User: The target is a YugN-like family protein from Paenibacillus.

Target sequence: MIVENTGLDGLQSDLAYLDEAAEKVGFIRWQWEYYRATYDYKIEYNNSDYYLRINTRVVEGKLERPDTVLAIEAVYMGRATFPHGLEYESEIPAMVMKTANHKLTELKELLEA

Starting minibinder sequence: GIIYPKATRIVMIREIDAALKATRGAIHELENSPDDSTPARYAIESLWDEIGYLKKLKRSLQAQ

Here is the predicted structure of the unmutated complex.
């Protein structure tokens, strides 16, 4: 699921500031490439694991310095599949979305503080 | 997890690197496409998930 109207899409932050805010909320950063990272928040519900994922991309250069600027591109909700990965087409339970929206609001407030 | 002989790990890592290259190529092709539909965006996300898995597997084999 693509999460719309978060107020996060297009926000820019340096890596150090975004990492601090995301960690404070409970997100874990996954860096798979020098130009892209995701910030993931795991939500367990009814024997399924759901991930709130914030996609980021470097504005310029490589994702290796505390002052590297990241842009938030999009926010996704995915359901964990076996043995790995997420699927994005399953309906997200209302309680999972409620938790996800609270975490997104908390993160946005920290980033705009 | 499973511990493999060195020769087997070398072959597996080579196969993972080939899969990483192919997956990155698919991502670049889709990202450069004018198709920004929801199915296309989900395909890109699933390919990034595969990148993450392959890199984890490679790191695990290299650590043995």
């Amino acid at each position: 699921m693509i999460v719309e109207n978060t107020g996060l899409d297009g926000l820019q932050s340096d890596l150090a500031y975004l990492d601090e805010a995301a960690e404070k909320v409970g997100f874990i950063r996954w860096q798979w490439e020098y130009y892209r990272a995701t910030y993931d928040y795991k939500i367990e519900y009814n024997n399924s694991d759901y991930y709130l994922r914030i996609n980021t991309r470097v504005v310029e250069g490589k994702l290796e310095r505390p002052d590297t600027v990241l842009a938030i591109e999009a926010v996704y909700m995915g359901r964990a599949t076996f043995p790995h990965g997420l699927e994005y087409e399953s309906e997200i339970p209302a309680m999972v979305m409620k938790t996800a929206n609270h975490k997104l609001t908390e993160l946005k407030e920290l980033l705009e503080a | 997890g499973i511990i493999y002989p060195k020769a087997t790990r070398i072959v597996m890592i080579r196969e993972i690197d080939a899969a990483l290259k192919a997956t990155r190529g698919a991502i670049h092709e889709l990202e450069n496409s004018p198709d920004d539909s929801t199915p296309a965006r989900y395909a890109i996300e699933s390919l990034w998930d595969e990148i993450g898995y392959l890199k984890k597997l490679k790191r695990s084999l290299q650590a043995q």

Model: All structures and outcomes discussed here are computed predictions, plausible but not confirmed by measurement.

User: What does phenylalanine in place of His28 do in the binder's first helix?

Model: The variant ranks about the same, so the starting design remains the parent sequence. Neither ring makes a lasting contact with the target, which probably explains why the choice matters so little.

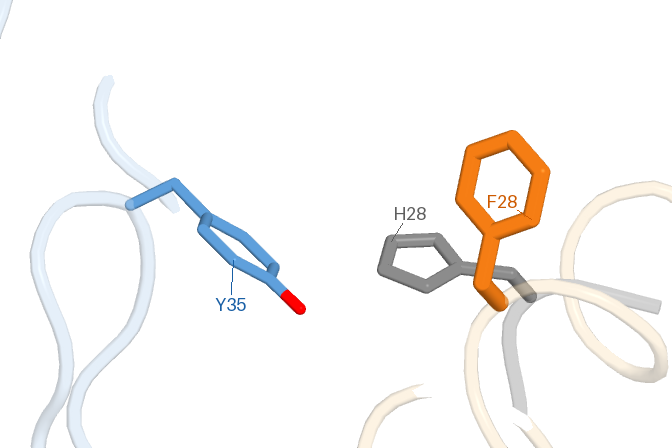
Phenylalanine in place of binder His28 near target Tyr35, with the old side chain gray, the new one orange and the target residue blue. The close-ups each come from a single predicted structure, whose polar contacts are dashed; the discussion ignores those that don't recur across predictions.

User: What about leucine in place of Asp49, in the second helix?

Model: Predicted binding is far weaker, and the parent sequence stays. The aspartate forms a salt bridge with target Arg53, lies against Gly85, and hydrogen-bonds to Tyr88 and the Leu86 backbone. With leucine, the binder cannot be placed reliably, perhaps because a hydrocarbon side chain supplies neither the charge nor the hydrogen bonds.

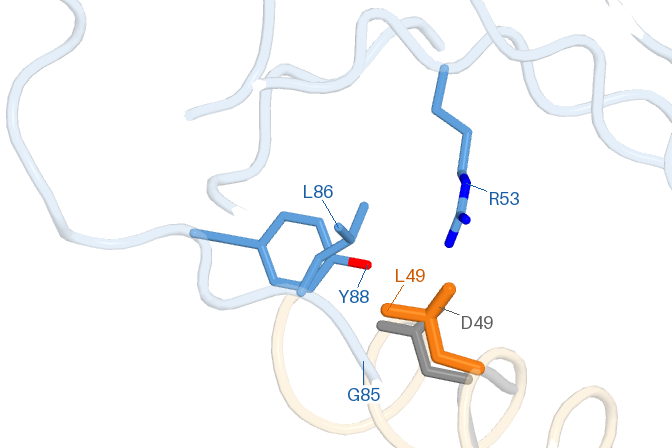
Leucine in place of binder Asp49, overlaid on the parent's pose, with target Arg53, Gly85, Leu86 and Tyr88.

User: And leucine in place of Lys56, farther along that helix?

Model: This ranks better and becomes the parent sequence. Lysine only grazes target Trp30 and Trp32, whereas leucine rests against Trp30. An uncharged side chain may suit this aromatic patch better. Binder Asp49 also changes partners, gaining a hydrogen bond to target Trp30 and losing its contacts with Gly85, Leu86 and Tyr88.

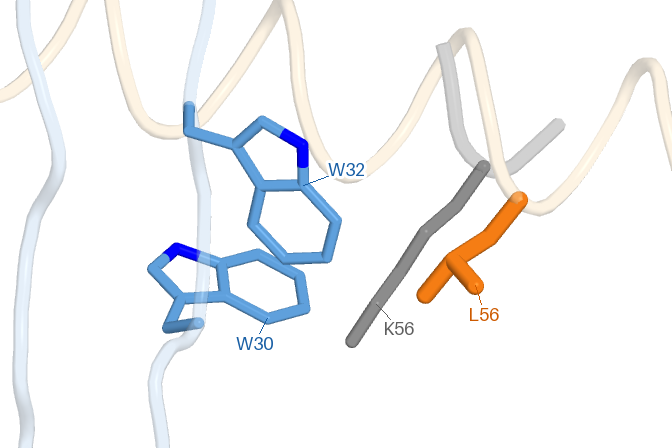
Leucine in place of binder Lys56, with target Trp30 and Trp32.

User: What happens with aspartate in place of Lys55 and tyrosine in place of Leu56, neighbors on the second helix?

Model: The pair gives a predicted loss and is not kept. Binder Lys55 hydrogen-bonds to the target's Trp32 backbone and forms a salt bridge with Glu33, while aspartate puts a negative charge near that glutamate. Tyrosine also loses leucine's contact with target Trp30. Repulsion and lost packing could both contribute.

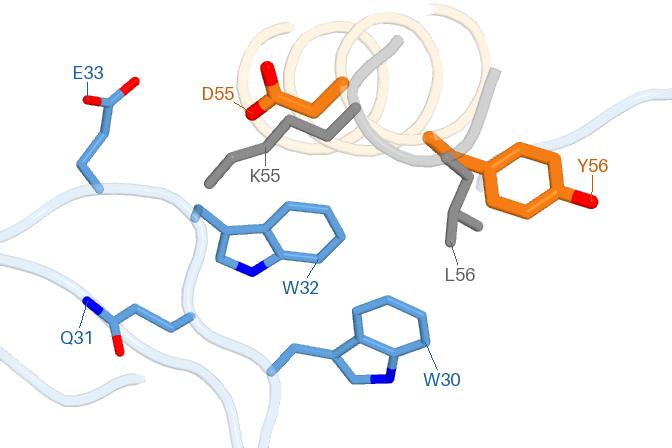
Aspartate and tyrosine in place of binder Lys55 and Leu56, with target Trp30, Gln31, Trp32 and Glu33.

User: How does valine in place of Tyr53 fare on the same helix?

Model: It ranks worse, so tyrosine stays. Both residues lie against His84 in a target loop, but a broad ring may cover the histidine better than a short, branched chain. Nearby contacts also shift, with binder Asp49 trading its hydrogen bond to target Trp30 for one to Tyr88.

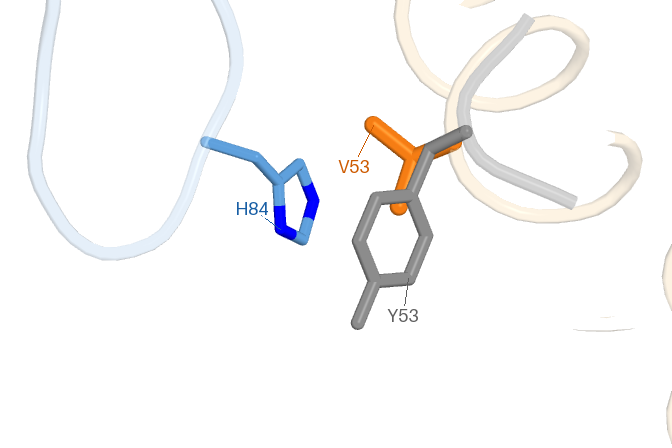
Valine in place of binder Tyr53, with target His84.

User: What about leucine in place of Glu45 with valine in place of Lys55, both in the second helix?

Model: The predicted loss is large, and neither is kept. Leucine still rests on target Tyr76 and Tyr88, but lacks glutamate's salt bridge to Arg36 and hydrogen bond to Asn55. Valine only brushes target Trp32, giving up lysine's bonds to that backbone and to Glu33. The missing polar interactions probably matter, though the two effects cannot be separated.

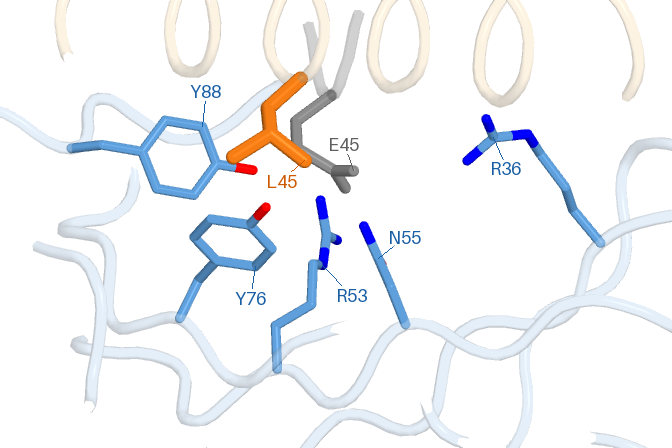
Leucine in place of binder Glu45, with target Arg36, Arg53, Asn55, Tyr76 and Tyr88.

User: What does leucine in place of Ile27 do in the first helix?

Model: Predicted binding is stronger, and Leu27 joins the parent sequence. Isoleucine has no persistent target contact, and leucine only skims target Tyr35. The benefit may be indirect, with the different branching letting the helices settle differently. Binder Glu31 now lies against target Tyr35 and hydrogen-bonds to it, and binder Glu45 gains a salt bridge with target Arg53.

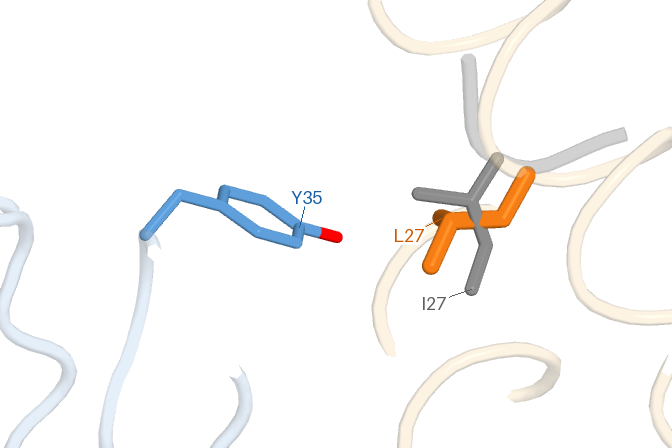
Leucine in place of binder Ile27, with target Tyr35.

User: And aspartate in place of Glu45 with glutamine in place of Leu56, in the second helix?

Model: Together they bring a predicted gain, and both enter the parent sequence. The shorter acid keeps the salt bridge with target Arg53, the hydrogen bond to Asn55 and the contact with Tyr76. It loses target Arg36 but now hydrogen-bonds to Tyr88. Glutamine, like the parent's leucine, only grazes target Trp30, and binder Asp49 gains a hydrogen bond to target His84. Aspartate may fit this polar cluster better, but neither replacement can be credited alone.

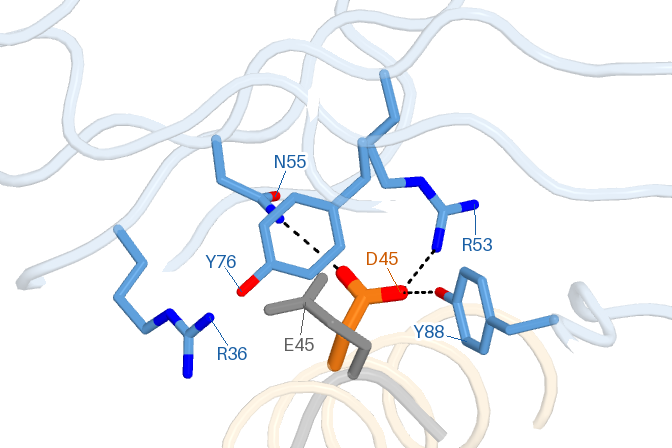
Aspartate in place of binder Glu45, with target Arg36, Arg53, Asn55, Tyr76 and Tyr88.

User: What about lysine in place of Arg41 and glutamate in place of Gln62, also in that helix?

Model: Predicted binding is essentially unchanged, and the parent sequence stands. Lysine leans on target Ile2 as arginine does, while neither residue at binder position 62 holds a contact with the target.

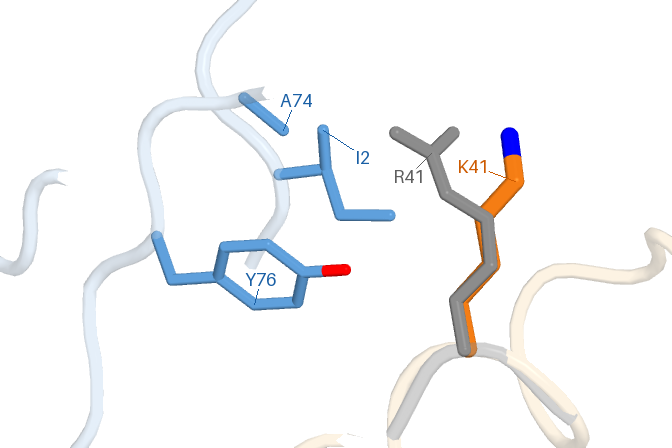
Lysine in place of binder Arg41, with target Ile2, Ala74 and Tyr76.

User: How does isoleucine in place of Tyr42, in the second helix, compare?

Model: It ranks worse and is set aside. The tyrosine lies across target Met1, Ile2, Tyr76 and Tyr88, whereas isoleucine reaches only Tyr88. Hydrophobic character alone seems insufficient for a patch this wide.

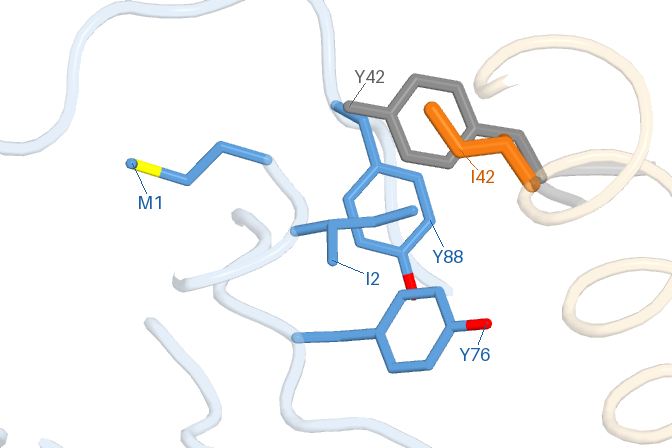
Isoleucine in place of binder Tyr42, with target Met1, Ile2, Tyr76 and Tyr88.

User: What if isoleucine in place of Tyr42 comes with leucine in place of Trp48, on the same helix?

Model: That variant ranks far worse than the parent sequence, which stays. Binder Trp48 spreads over target Gln31, Trp32, Glu33 and Arg36 and hydrogen-bonds to Thr38. Leucine retains only the Arg36 contact and a backbone hydrogen bond to Gln31, while isoleucine misses target Met1 and Tyr76. Since isoleucine alone costs less, losing the large indole ring probably adds to the damage.

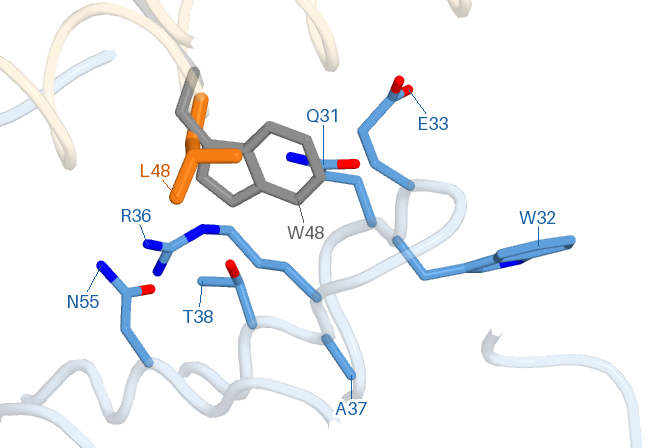
Leucine in place of binder Trp48, with target Gln31, Trp32, Glu33, Arg36 and Thr38.

User: What does leucine in place of Asp49 do in the current parent sequence?

Model: It again causes a large predicted loss and is dropped. Here the aspartate pairs with target Arg53, rests against Trp30, and hydrogen-bonds to His84 and the Gly85 backbone. The leucine variant has no dependable placement, suggesting that this polar network helps locate the binder.

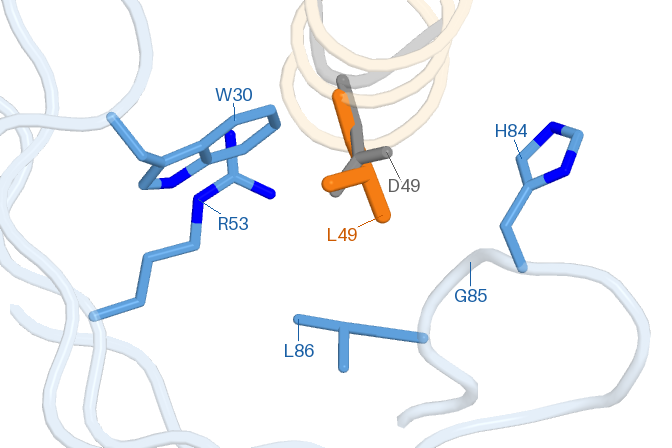
Leucine in place of binder Asp49, with target Trp30, Arg53, His84, Gly85 and Leu86.

User: And methionine in place of Arg24, in the first helix?

Model: Predicted binding is much weaker, so arginine stays. Its salt bridge with target Glu33 gives way to methionine lying against Tyr34, which apparently does not compensate. Binder Trp48 also gains contact with target Tyr35 while losing Trp32 and its backbone hydrogen bond to Gln31.

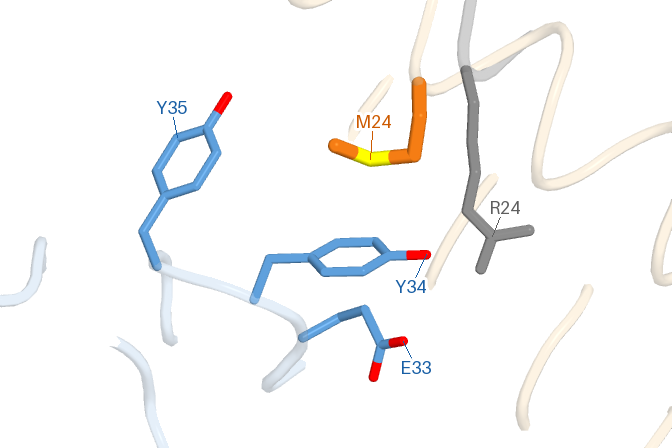
Methionine in place of binder Arg24, with target Glu33, Tyr34 and Tyr35.

User: What about glutamate in place of Arg41 and tyrosine in place of Trp48?

Model: The combination ranks far worse and is not carried forward. Glutamate only brushes target Ile2 and Tyr76, where arginine sits against Ile2. Tyrosine still covers target Gln31, Glu33 and Arg36, but loses Trp32 and the hydrogen bonds to Gln31 and Thr38. The smaller ring may fill this site less well, although the charge reversal could also be responsible.

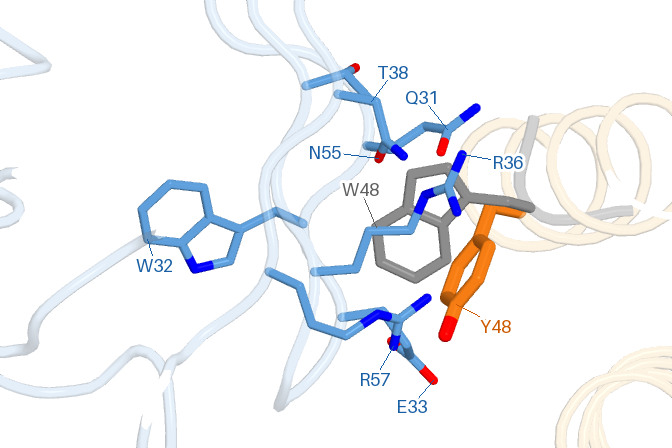
Tyrosine in place of binder Trp48, with target Gln31, Trp32, Glu33, Arg36 and Thr38.

User: What happens with lysine in place of Arg24 and, on the second helix, tyrosine in place of Gly52?

Model: A large predicted loss leaves the parent sequence unchanged. Despite its positive charge, lysine does not keep the salt bridge with target Glu33. Tyrosine presses against target Trp30 and Gln31, which glycine scarcely reaches, and hydrogen-bonds to the Trp30 backbone. However, binder Trp48 loses its contacts with target Trp32 and Thr38. Crowding, the missing salt bridge or both could explain the result.

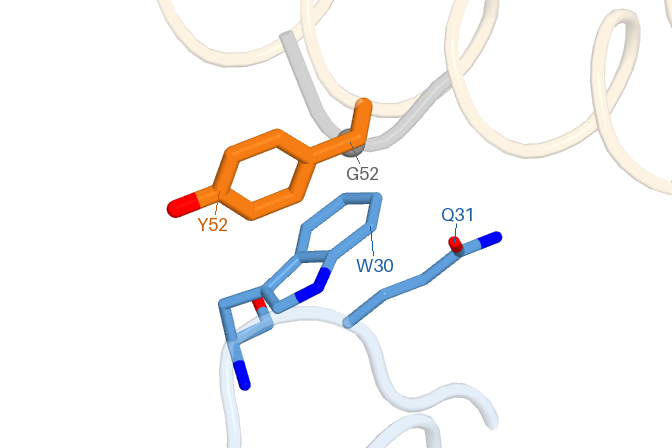
Tyrosine in place of binder Gly52, with target Trp30 and Gln31.

User: How does glutamate in place of Arg24 fare?

Model: It ranks far worse and is discarded. The salt bridge with target Glu33 disappears, and glutamate, sharing that residue's charge, finds no stable partner. Binder Lys55 also loses its hydrogen bonds to target Gln31 and the Trp32 backbone. Alongside the methionine and lysine variants, this suggests that arginine's charge and reach both matter.

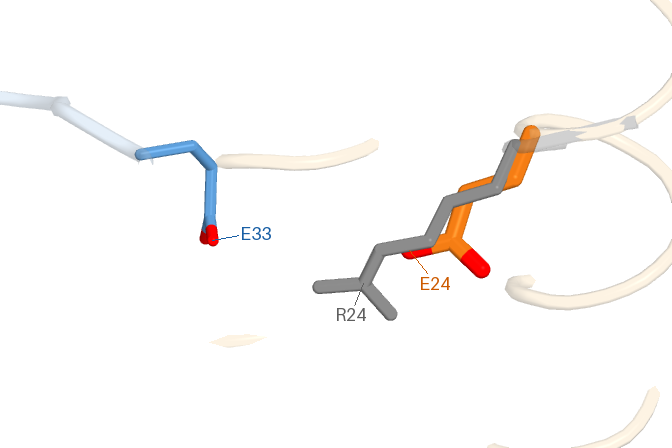
Glutamate in place of binder Arg24, with target Glu33.

User: What about phenylalanine in place of Glu31, on the first helix, with alanine in place of Tyr42?

Model: Predicted binding is far weaker, and neither is adopted. In the parent sequence, Glu31 forms salt bridges with target Arg36 and Arg57, and binder Tyr42 covers target Met1, Ile2, Tyr76 and Tyr88. The variant's position on the target is uncertain, plausibly because charge pairing and broad packing are removed together.

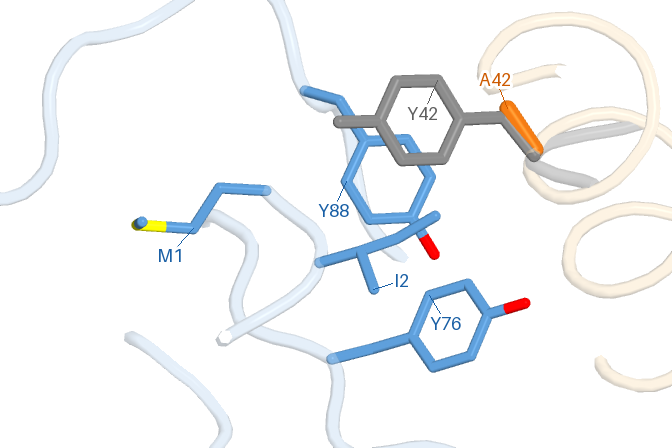
Alanine in place of binder Tyr42, overlaid on the parent's pose, with target Met1, Ile2, Tyr76 and Tyr88.

User: And methionine in place of Gln56?

Model: The ranking hardly moves, so glutamine stays. Methionine settles against target Trp30, which glutamine only skims, so closer packing here does not seem sufficient for a predicted gain.

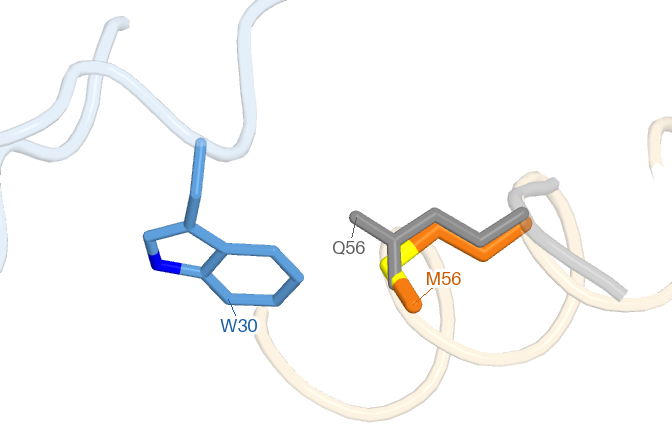
Methionine in place of binder Gln56, with target Trp30.

User: What does phenylalanine in place of Asp49 do?

Model: The predicted loss is large, and aspartate is retained. As with leucine, no trustworthy bound arrangement emerges. Although target Trp30 and His84 offer aromatic neighbors, a bulky nonpolar ring presumably cannot replace the bonds to Arg53, His84 and the Gly85 backbone.

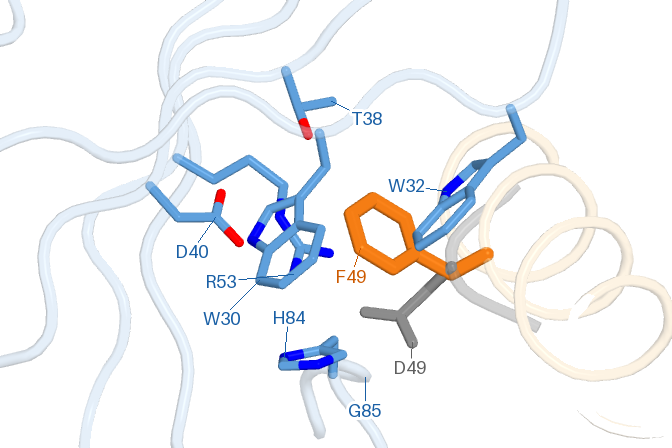
Phenylalanine in place of binder Asp49, with target Trp30, Trp32, Arg53, His84 and Gly85.

User: Which design ranks best overall?

Model: The current parent sequence does, with leucine in place of Ile27, aspartate in place of Glu45 and glutamine in place of Lys56. It ranks far better than the start, and its interface is predicted with confidence.

Final sequence: GIIYPKATRIVMIREIDAALKATRGALHELENSPDDSTPARYAIDSLWDEIGYLKQLKRSLQAQ

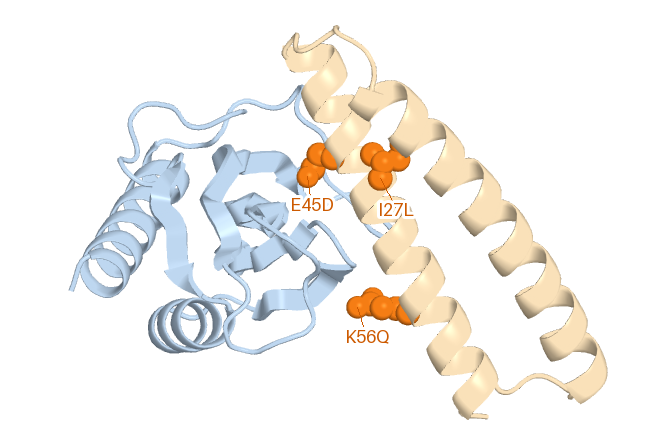
The whole final complex, with the target pale blue, the binder pale orange and the side chains that differ from the start as orange spheres.

User: What does this target want from a binder?

Model: The predictions favor matched charges alongside broad aromatic contacts. On the binder's second helix, they favor Asp49 and an acid at position 45, aspartate in the best design, both facing target Arg53. Binder Tyr42 covers the target patch around Ile2, Tyr76 and Tyr88, binder Trp48 spans the target's strand residues from Gln31 to Thr38, and binder Tyr53 meets the target loop at Pro83 and His84.

On the first helix, they favor Arg24 opposite target Glu33 and leucine at position 27. Binder Glu31 pairs with target Arg36 and Arg57, and binder Lys55 with target Glu33, though the evidence for keeping these and binder Gly52 comes only from combined replacements. Binder positions 28 and 62 appear tolerant, position 41 seems to accept lysine, and position 56 takes uncharged leucine, glutamine or methionine.

The predictions argue against nonpolar residues at the binder's salt bridges, acids facing target Glu33, and smaller side chains in place of the interface aromatics.